A tryptophan near the C-terminus is the most distinctive residue of this site on the DUF5655 domain-containing protein. It sits on a helix beside a sheet whose face mixes charged and hydrophobic side chains. The binder is a 73-residue minibinder that lays two helices and their connecting loop across this surface.

Target sequence: MSNWREKLRSMVEESSQSRSEQLAAQERVEKRREEIRQFIQDPVLPAFEDIKEELEKYGRVVEITPGKYKARLVVYLNDAEEFSYVIRGDAAHHMSFAWPVIRPGEEDNEVARAEIQRPGGLKRAFRLEEFTREGIIEDFLAGYKNWVQ

Starting binder: MTLLELYELLDRLRRRVMREGHAIEVANFNASDDAGEFDNSPERQASDAEANALYRTALPIRRLARRVRRLAQ

Structure prediction before any mutation:
Amino acid sequence: MSNWREKLRSMVEESSQSRSEQLAAQERVEKRREEIRQFIQDPVLPAFEDIKEELEKYGRVVEITPGKYKARLVVYLNDAEEFSYVIRGDAAHHMSFAWPVIRPGEEDNEVARAEIQRPGGLKRAFRLEEFTREGIIEDFLAGYKNWVQ
Amino acid sequence: MTLLELYELLDRLRRRVMREGHAIEVANFNASDDAGEFDNSPERQASDAEANALYRTALPIRRLARRVRRLAQ
């Protein structure tokens, strides 16, 4: 009777399965990182450049600080900070603050998200597809209008 | 003190509060791990909430400054 050989095989097979699951989870995270990286490059940074071009016609100075997974836009008037607008991506899954909630057939930890933070606004996580270039500009203007008016 | 001088005082206070909120936000932005992971630690959440509270404090100061400016016109 070779029970110990069967026990060893079972332990090794369980270890291999656990390691395989960890690798698959890491691949999902890396896919989400790439989605966020591309989202920052298009449409976030082009939207920020459109905003900068327009605001500079009206005596503002606009500073854009790009990153791989985040971007920040700051508006200056008369050498003082007037407004800021930050988009940060989140490729790791967390306990969610998402609004809106998961669509049917999707898992919360499988969806890449970005978070927008601006003065006077509630911090909220967004799915990447919620924002086109024009959608980012409209969200910026809504926050900016409420803040400067 | 004139109404214009009062407006200028309120606007300087608003700018100071804004600068403090911006400084926290910049520190939080710069401290973010550039690995595409949002830091959800209680410390970072508290820091973000502090920046938001400063921004929200600036709102009534701005509203008062605008009222004073209107009266000065």
């Amino acid at each position: 009777m070779s029970n110990w050989r069967e026990k060893l095989r079972s332990m090794v097979e369980e270890s291999s399965q656990s390691r395989s699951e960890q690798l698959a989870a890491q691949e999902r995270v890396e896919k989400r990182r790439e989605e966020i990286r591309q989202f920052i490059q298009d449409p976030v940074l082009p939207a920020f450049e459109d905003i900068k071009e327009e605001l500079e016609k009206y005596g503002r100075v606009v500073e854009i600080t790009p990153g791989k997974y985040k971007a920040r836009l700051v508006v200056y008037l008369n050498d003082a900070e007037e407004f800021s607008y930050v988009i940060r991506g989140d490729a790791a899954h967390h306990m969610s603050f998402a609004w809106p909630v998961i669509r049917p057939g999707e898992e919360d930890n499988e969806v890449a998200r970005a978070e927008i933070q601006r003065p006077g606004g509630l911090k909220r996580a967004f799915r990447l597809e919620e924002f086109t270039r024009e959608g980012i500009i409209e969200d910026f203007l809504a926050g900016y209008k409420n803040w400067v008016q | 003190m004139t109404l214009l001088e009062l407006y200028e005082l309120l606007d300087r206070l608003r700018r100071r509060v804004m600068r403090e909120g911006h400084a926290i936000e910049v520190a939080n932005f710069n401290a973010s791990d550039d690995a595409g992971e949002f830091d959800n630690s209680p410390e970072r959440q508290a820091s973000d909430a502090e920046a938001n509270a400063l921004y929200r404090t600036a709102l009534p100061i701005r509203r008062l400054a605008r009222r004073v400016r209107r009266l000065a016109q």

All structures and binding changes here are computed, with nothing measured at the bench. Each mutant is made from, and compared with, the reference, meaning the best design so far. Replacements are always in the binder, and target residues are labelled as such.

Engineered into the starting design, N40R is predicted to tighten binding greatly. N40, in the loop, only grazes target H94 and M95, whereas arginine reaches target D90 and forms a salt bridge. Binder F38 also picks up target G89, while the hydrogen bonds to the target's C-terminus rearrange. Giving a nearly idle position a charged partner is the likely source of the gain. This mutant becomes the reference.

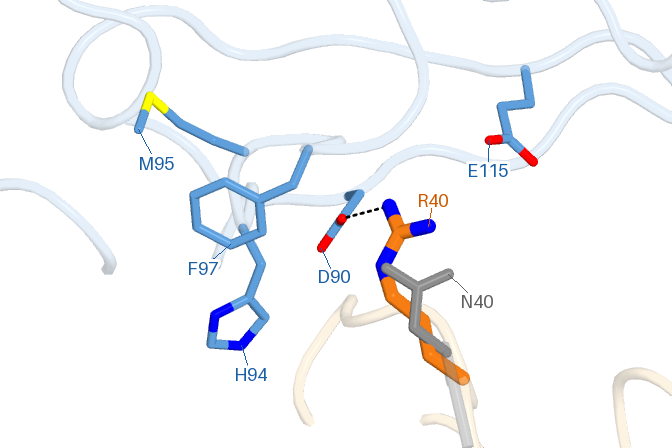
N40R with target D90, H94, M95, F97 and E115, showing the old side chain in gray, the new one in orange and target residues in blue. Dashes in these pictures mark polar contacts in a single prediction; the text goes by what most predictions agree on, which may be fewer bonds.

What R14T and F38N together do to predicted binding is weaken it sharply. R14, on helix 1, has only a glancing contact with target Q149 to lose. F38, in the loop, lies against target R88, G89, D90 and E115 and makes a backbone hydrogen bond to that aspartate, and asparagine keeps none of this. Losing the ring looks like the larger problem, but the pair cannot separate the two effects. Neither replacement is kept.

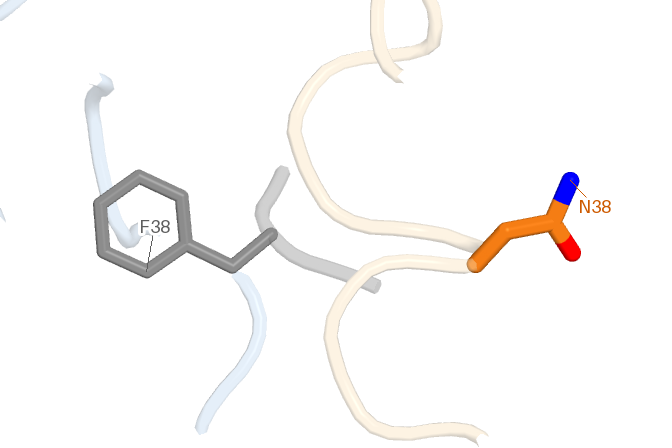
F38N, with the old binder laid onto the new pose and no target residue close enough to draw.

The A35D replacement spares predicted affinity. This loop position hydrogen bonds to target R33 through its backbone, which alanine and aspartate do alike. You might expect an acid near an arginine to add a salt bridge, but none appears between them. The reference keeps A35.

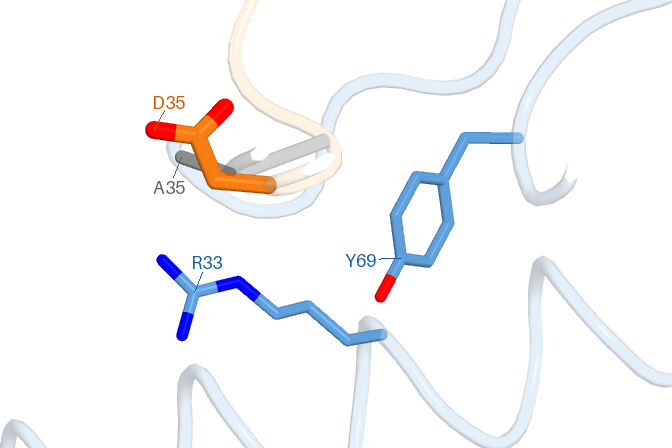
A35D beside target R33 and Y69.

For the mutant carrying D48L and A58V, we'd expect binding on par with the reference's. Both positions are on helix 2. Leucine gives up the D48 salt bridge to target K123 and only brushes that lysine and target Q117, while valine rests against target W147 as alanine does. Either both changes matter little or they offset each other, and neither is carried forward.

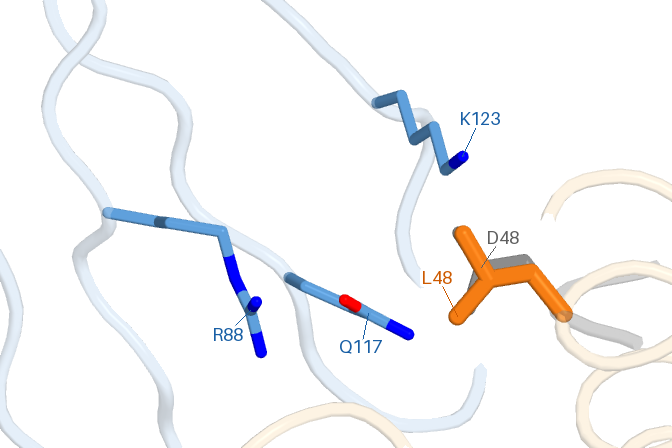
D48L with target R88, Q117 and K123.

Built into the reference, E37R and R44A loosen modelled binding. Loop position 37 still touches target A92, but its salt bridge to target R33 is gone and it now carries the same charge as that former partner. On helix 2, R44A removes a positive charge from beside target R88, which sounds helpful on paper. The charge reversal may outweigh that relief, though neither replacement is tested alone. Both are dropped.

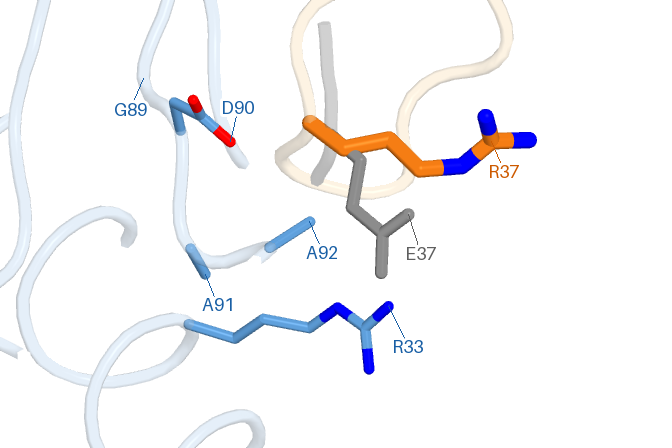
E37R with target R33, G89, D90, A91 and A92.

What F38I does to computed binding is strengthen it. Isoleucine keeps the contacts with target R88, D90 and E115 and the backbone hydrogen bond, giving up only target G89. Elsewhere, R19 gains a salt bridge to target E81, R40 gains one to target E115, and N52 meets target G120. Charged side chains have nonpolar stems, and a compact, branched residue may cover these while letting the whole binder settle better. This is the new reference.

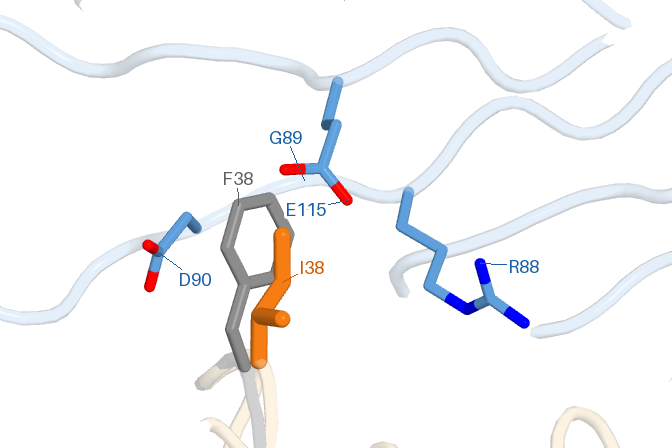
F38I against target R88, G89, D90 and E115.

The combination of R40D and Y55W boosts predicted affinity. Aspartate abandons the salt bridges to target D90 and E115 and merely skims target H94 and S96. On helix 2, Y55 contacts target P119, while the larger tryptophan spans target P119 and W147. That wider nonpolar contact is a plausible benefit, although this pair alone cannot assign credit. Evidently the design can do without the salt bridges at position 40 in this setting. Both replacements enter the reference.

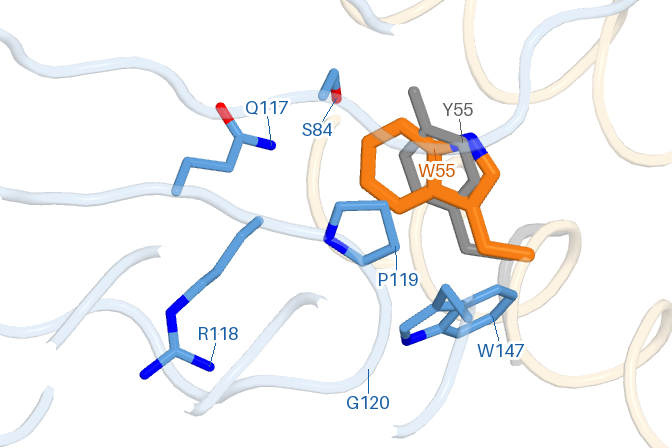
Y55W with target S84, Q117, R118, P119, G120 and W147.

For the M18G mutant, we'd expect binding to be much weaker than the reference's. M18 extends from helix 1 onto target W147, and glycine has no side chain to take its place. Uncovering the tryptophan probably costs hydrophobic contact, and glycine's flexibility may destabilize the helix as well. M18 stays.

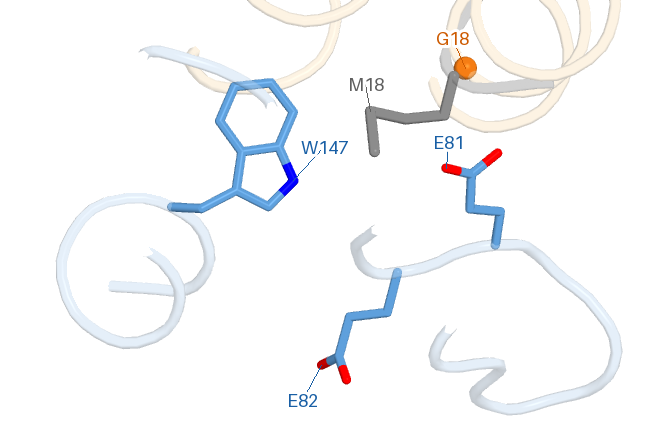
M18G with target E81, E82 and W147.

Introduced into the reference, R62H is predicted to preserve binding. From helix 2, histidine makes hydrogen bonds to the backbone of target N146 and W147 just as arginine does, and it also leans on target W147 and Q149. Meanwhile, binder W55 loses its contact with that tryptophan, so gains and losses may cancel. The reference retains R62.

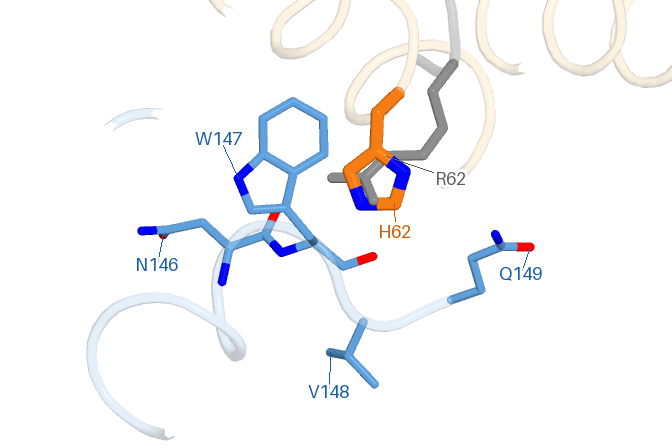
R62H beside target N146, W147, V148 and Q149.

What W55Y does to modelled binding is weaken it. This reversion leaves D40 in place, so it isolates position 55 and shows that tryptophan is preferred in this background. Tyrosine still reaches target P119 and W147 here, which suggests that the extent or fit of the ring matters beyond which residues it touches. The salt bridge from R19 to target E81 also disappears. W55 is kept.

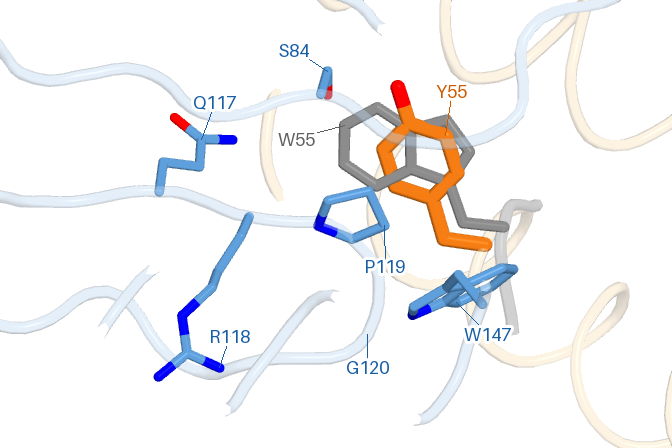
W55Y with target S84, Q117, R118, P119, G120 and W147.

The N28D replacement leaves predicted affinity about where it is. N28, on helix 1, has no lasting contact with the target, and aspartate only just reaches target R88. The charges are complementary, but the approach is presumably too loose to count. The reference is unchanged.

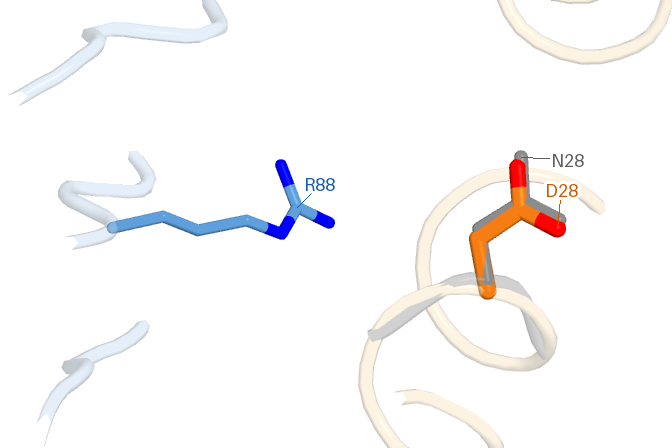
N28D near target R88.

For the F29I mutant, we'd expect far weaker binding than the reference's. F29, on helix 1, nestles among target T65, K70, A71, R72 and V86, with a backbone hydrogen bond to that lysine. With isoleucine, the binder cannot be placed reliably, so its new contacts are unknown. A reasonable guess is that a short, branched side chain cannot substitute for a flat ring on this part of the sheet. It is discarded.

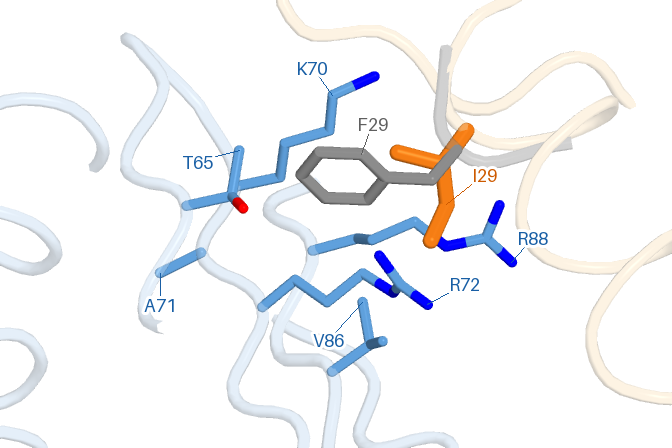
F29I with target T65, K70, A71, R72, V86 and R88.

Engineered into the reference, F29T is predicted to loosen binding severely. Threonine touches target K70 and R88 but loses target T65, A71, R72 and V86, along with the backbone hydrogen bond. New contacts elsewhere, including a salt bridge from D48 to target R88, do not make up the difference. Since both a nonpolar and a polar branched residue fare badly, the ring's size and shape seem to be what counts. F29 stays.

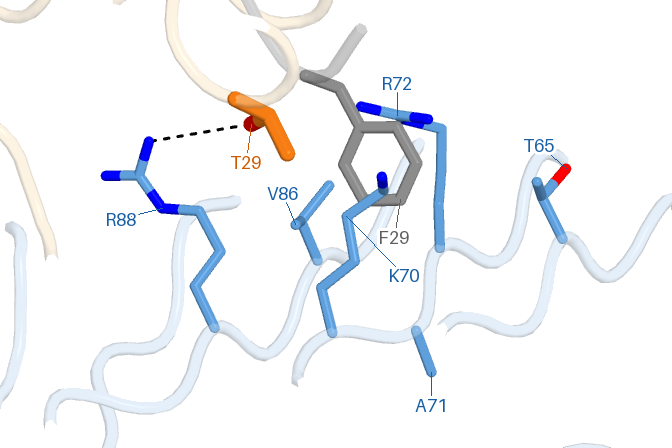
F29T with target T65, K70, A71, R72, V86 and R88.

What E37Q does to computed binding is leave it essentially as is. Glutamine keeps the contact with target A92 and loses the salt bridge to target R33, with no other contacts changing. That bridge therefore looks dispensable, and its loss alone is unlikely to explain the earlier result for E37R with R44A. The reference keeps E37.

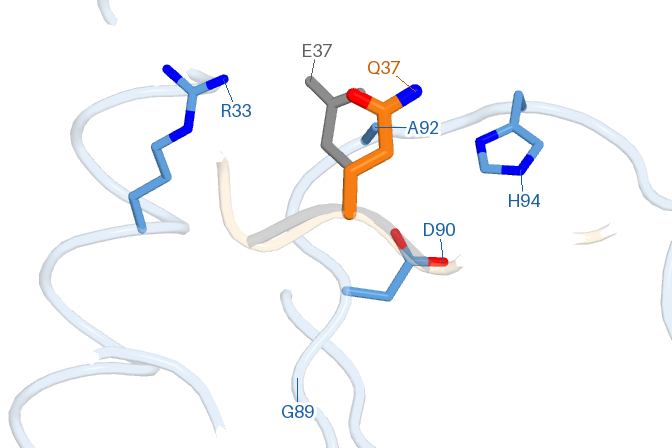
E37Q with target R33, G89, D90, A92 and H94.

The R19N replacement compromises predicted affinity. R19, on helix 1, lies along target E81 and forms a salt bridge with it, whereas the shorter, neutral asparagine hardly reaches it. No other contacts shift, so length and positive charge are probably what this position contributes. R19 is retained.

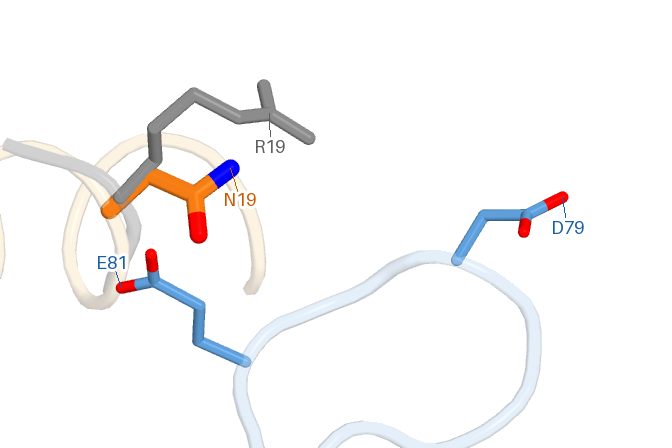
R19N near target D79 and E81.

For the E25L mutant, we'd expect binding to be weaker than the reference's. E25, on helix 1, sits against target R72 and V86 and pairs its charge with that arginine. Leucine keeps both neighbours and adds target Q117, but cannot form the salt bridge. Binder N52 and R56 also lose their hydrogen bonds to the backbone of target G120. The extra packing apparently fails to repay these polar interactions, and E25 stays.

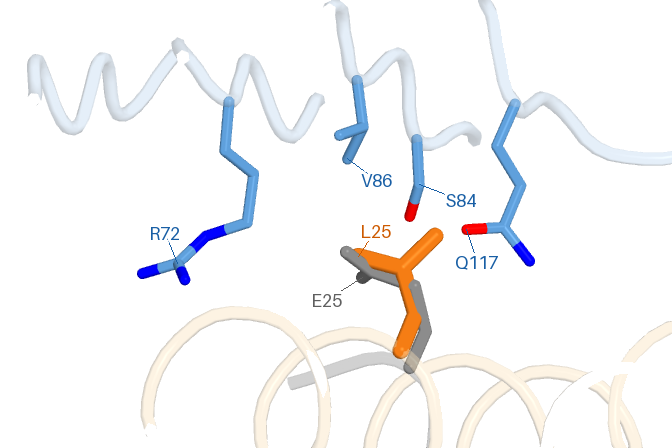
E25L with target R72, S84, V86 and Q117.

Placed in the reference, R15D loosens modelled binding by a wide margin. R15, on helix 1, rests on target A80, which aspartate only grazes. That seems a modest loss until you notice that the alanine lies among target D79, E81 and E82. A negative charge is probably repelled by this acidic stretch, consistent with R19 also losing its salt bridge to target E81. The replacement is dropped.

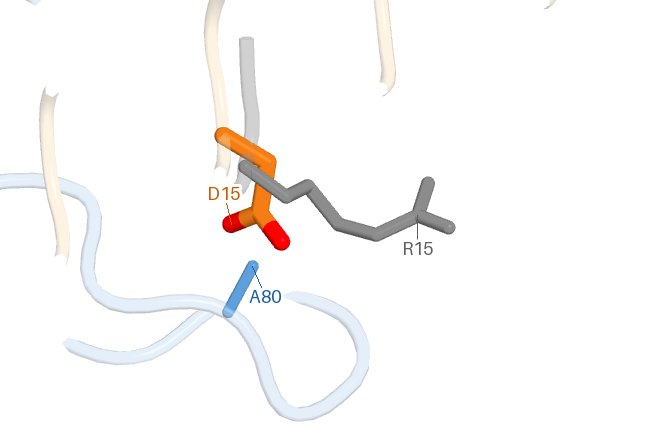
R15D beside target A80.

What R14L does to predicted binding is weaken it. Arginine and leucine both make only marginal contact with target Q149, so the local contacts don't explain the result. The effect may be indirect, since on helix 2, W55 slips off target W147 while N52 and R56 lose their hydrogen bonds to target G120. It also cautions against blaming F38N alone for the earlier mutant that included R14T. R14 stays.

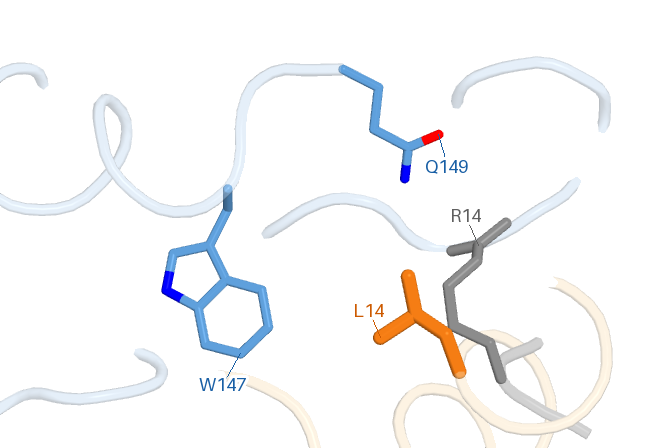
R14L with target W147 and Q149.

The E37Y replacement spares computed affinity. Tyrosine gives up both the salt bridge to target R33 and the contact with target A92, and lightly brushes target G89, D90 and F97. Nearby, binder D34 gains contacts with target G67, K68 and Y69, which may compensate. As with glutamine, the loop seems to accommodate a neutral residue here. The reference does not change.

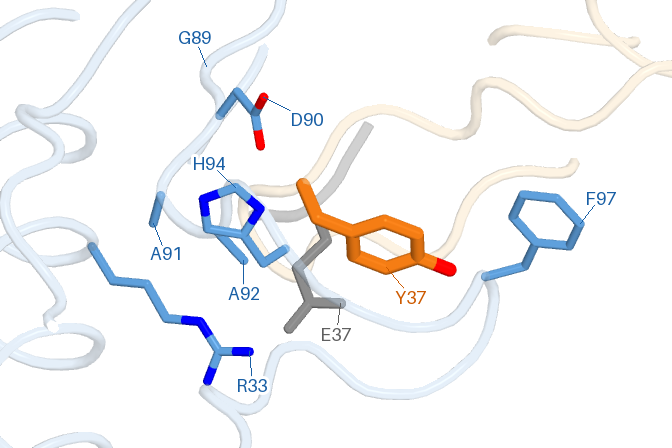
E37Y with target R33, G89, D90, A91, A92, H94 and F97.

The best design overall carries F38I, N40D and Y55W relative to the start, with position 40 having passed through arginine. It is predicted to bind far better than the starting design, and its interface is modelled with confidence.

Final binder: MTLLELYELLDRLRRRVMREGHAIEVANFNASDDAGEIDDSPERQASDAEANALWRTALPIRRLARRVRRLAQ

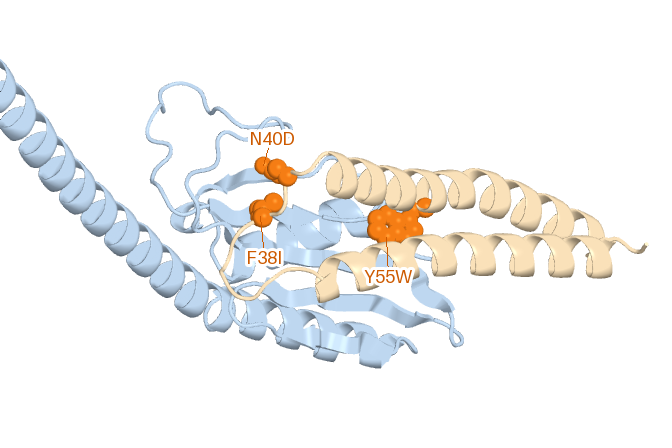
The whole final complex, with the target in pale blue, the binder in pale orange and the side chains that differ from the start as orange spheres.

For a binder to this target, the predictions favor nonpolar anchors in three places. They want phenylalanine at 29 on the sheet around target R72 and V86, and isoleucine over phenylalanine at 38 against target R88, D90 and E115. Around target W147, they favor methionine at 18 and tryptophan at 55, the latter also covering target P119. Charge should match the surface alongside these anchors, with arginines at 15 and 19 facing the acidic stretch around target E81, and glutamate at 25 facing target R72. Arginine is also favored at 14, for less obvious reasons.

The predictions are more relaxed about aspartate at 28 or 35, glutamine or tyrosine at 37, and histidine at 62. At 40, arginine is much preferred to asparagine, yet aspartate serves alongside W55. What they argue against is putting a smaller, branched residue at 29, stripping the side chain from 18, making 15 acidic, or trading the salt bridges at 19 and 25 for neutral side chains.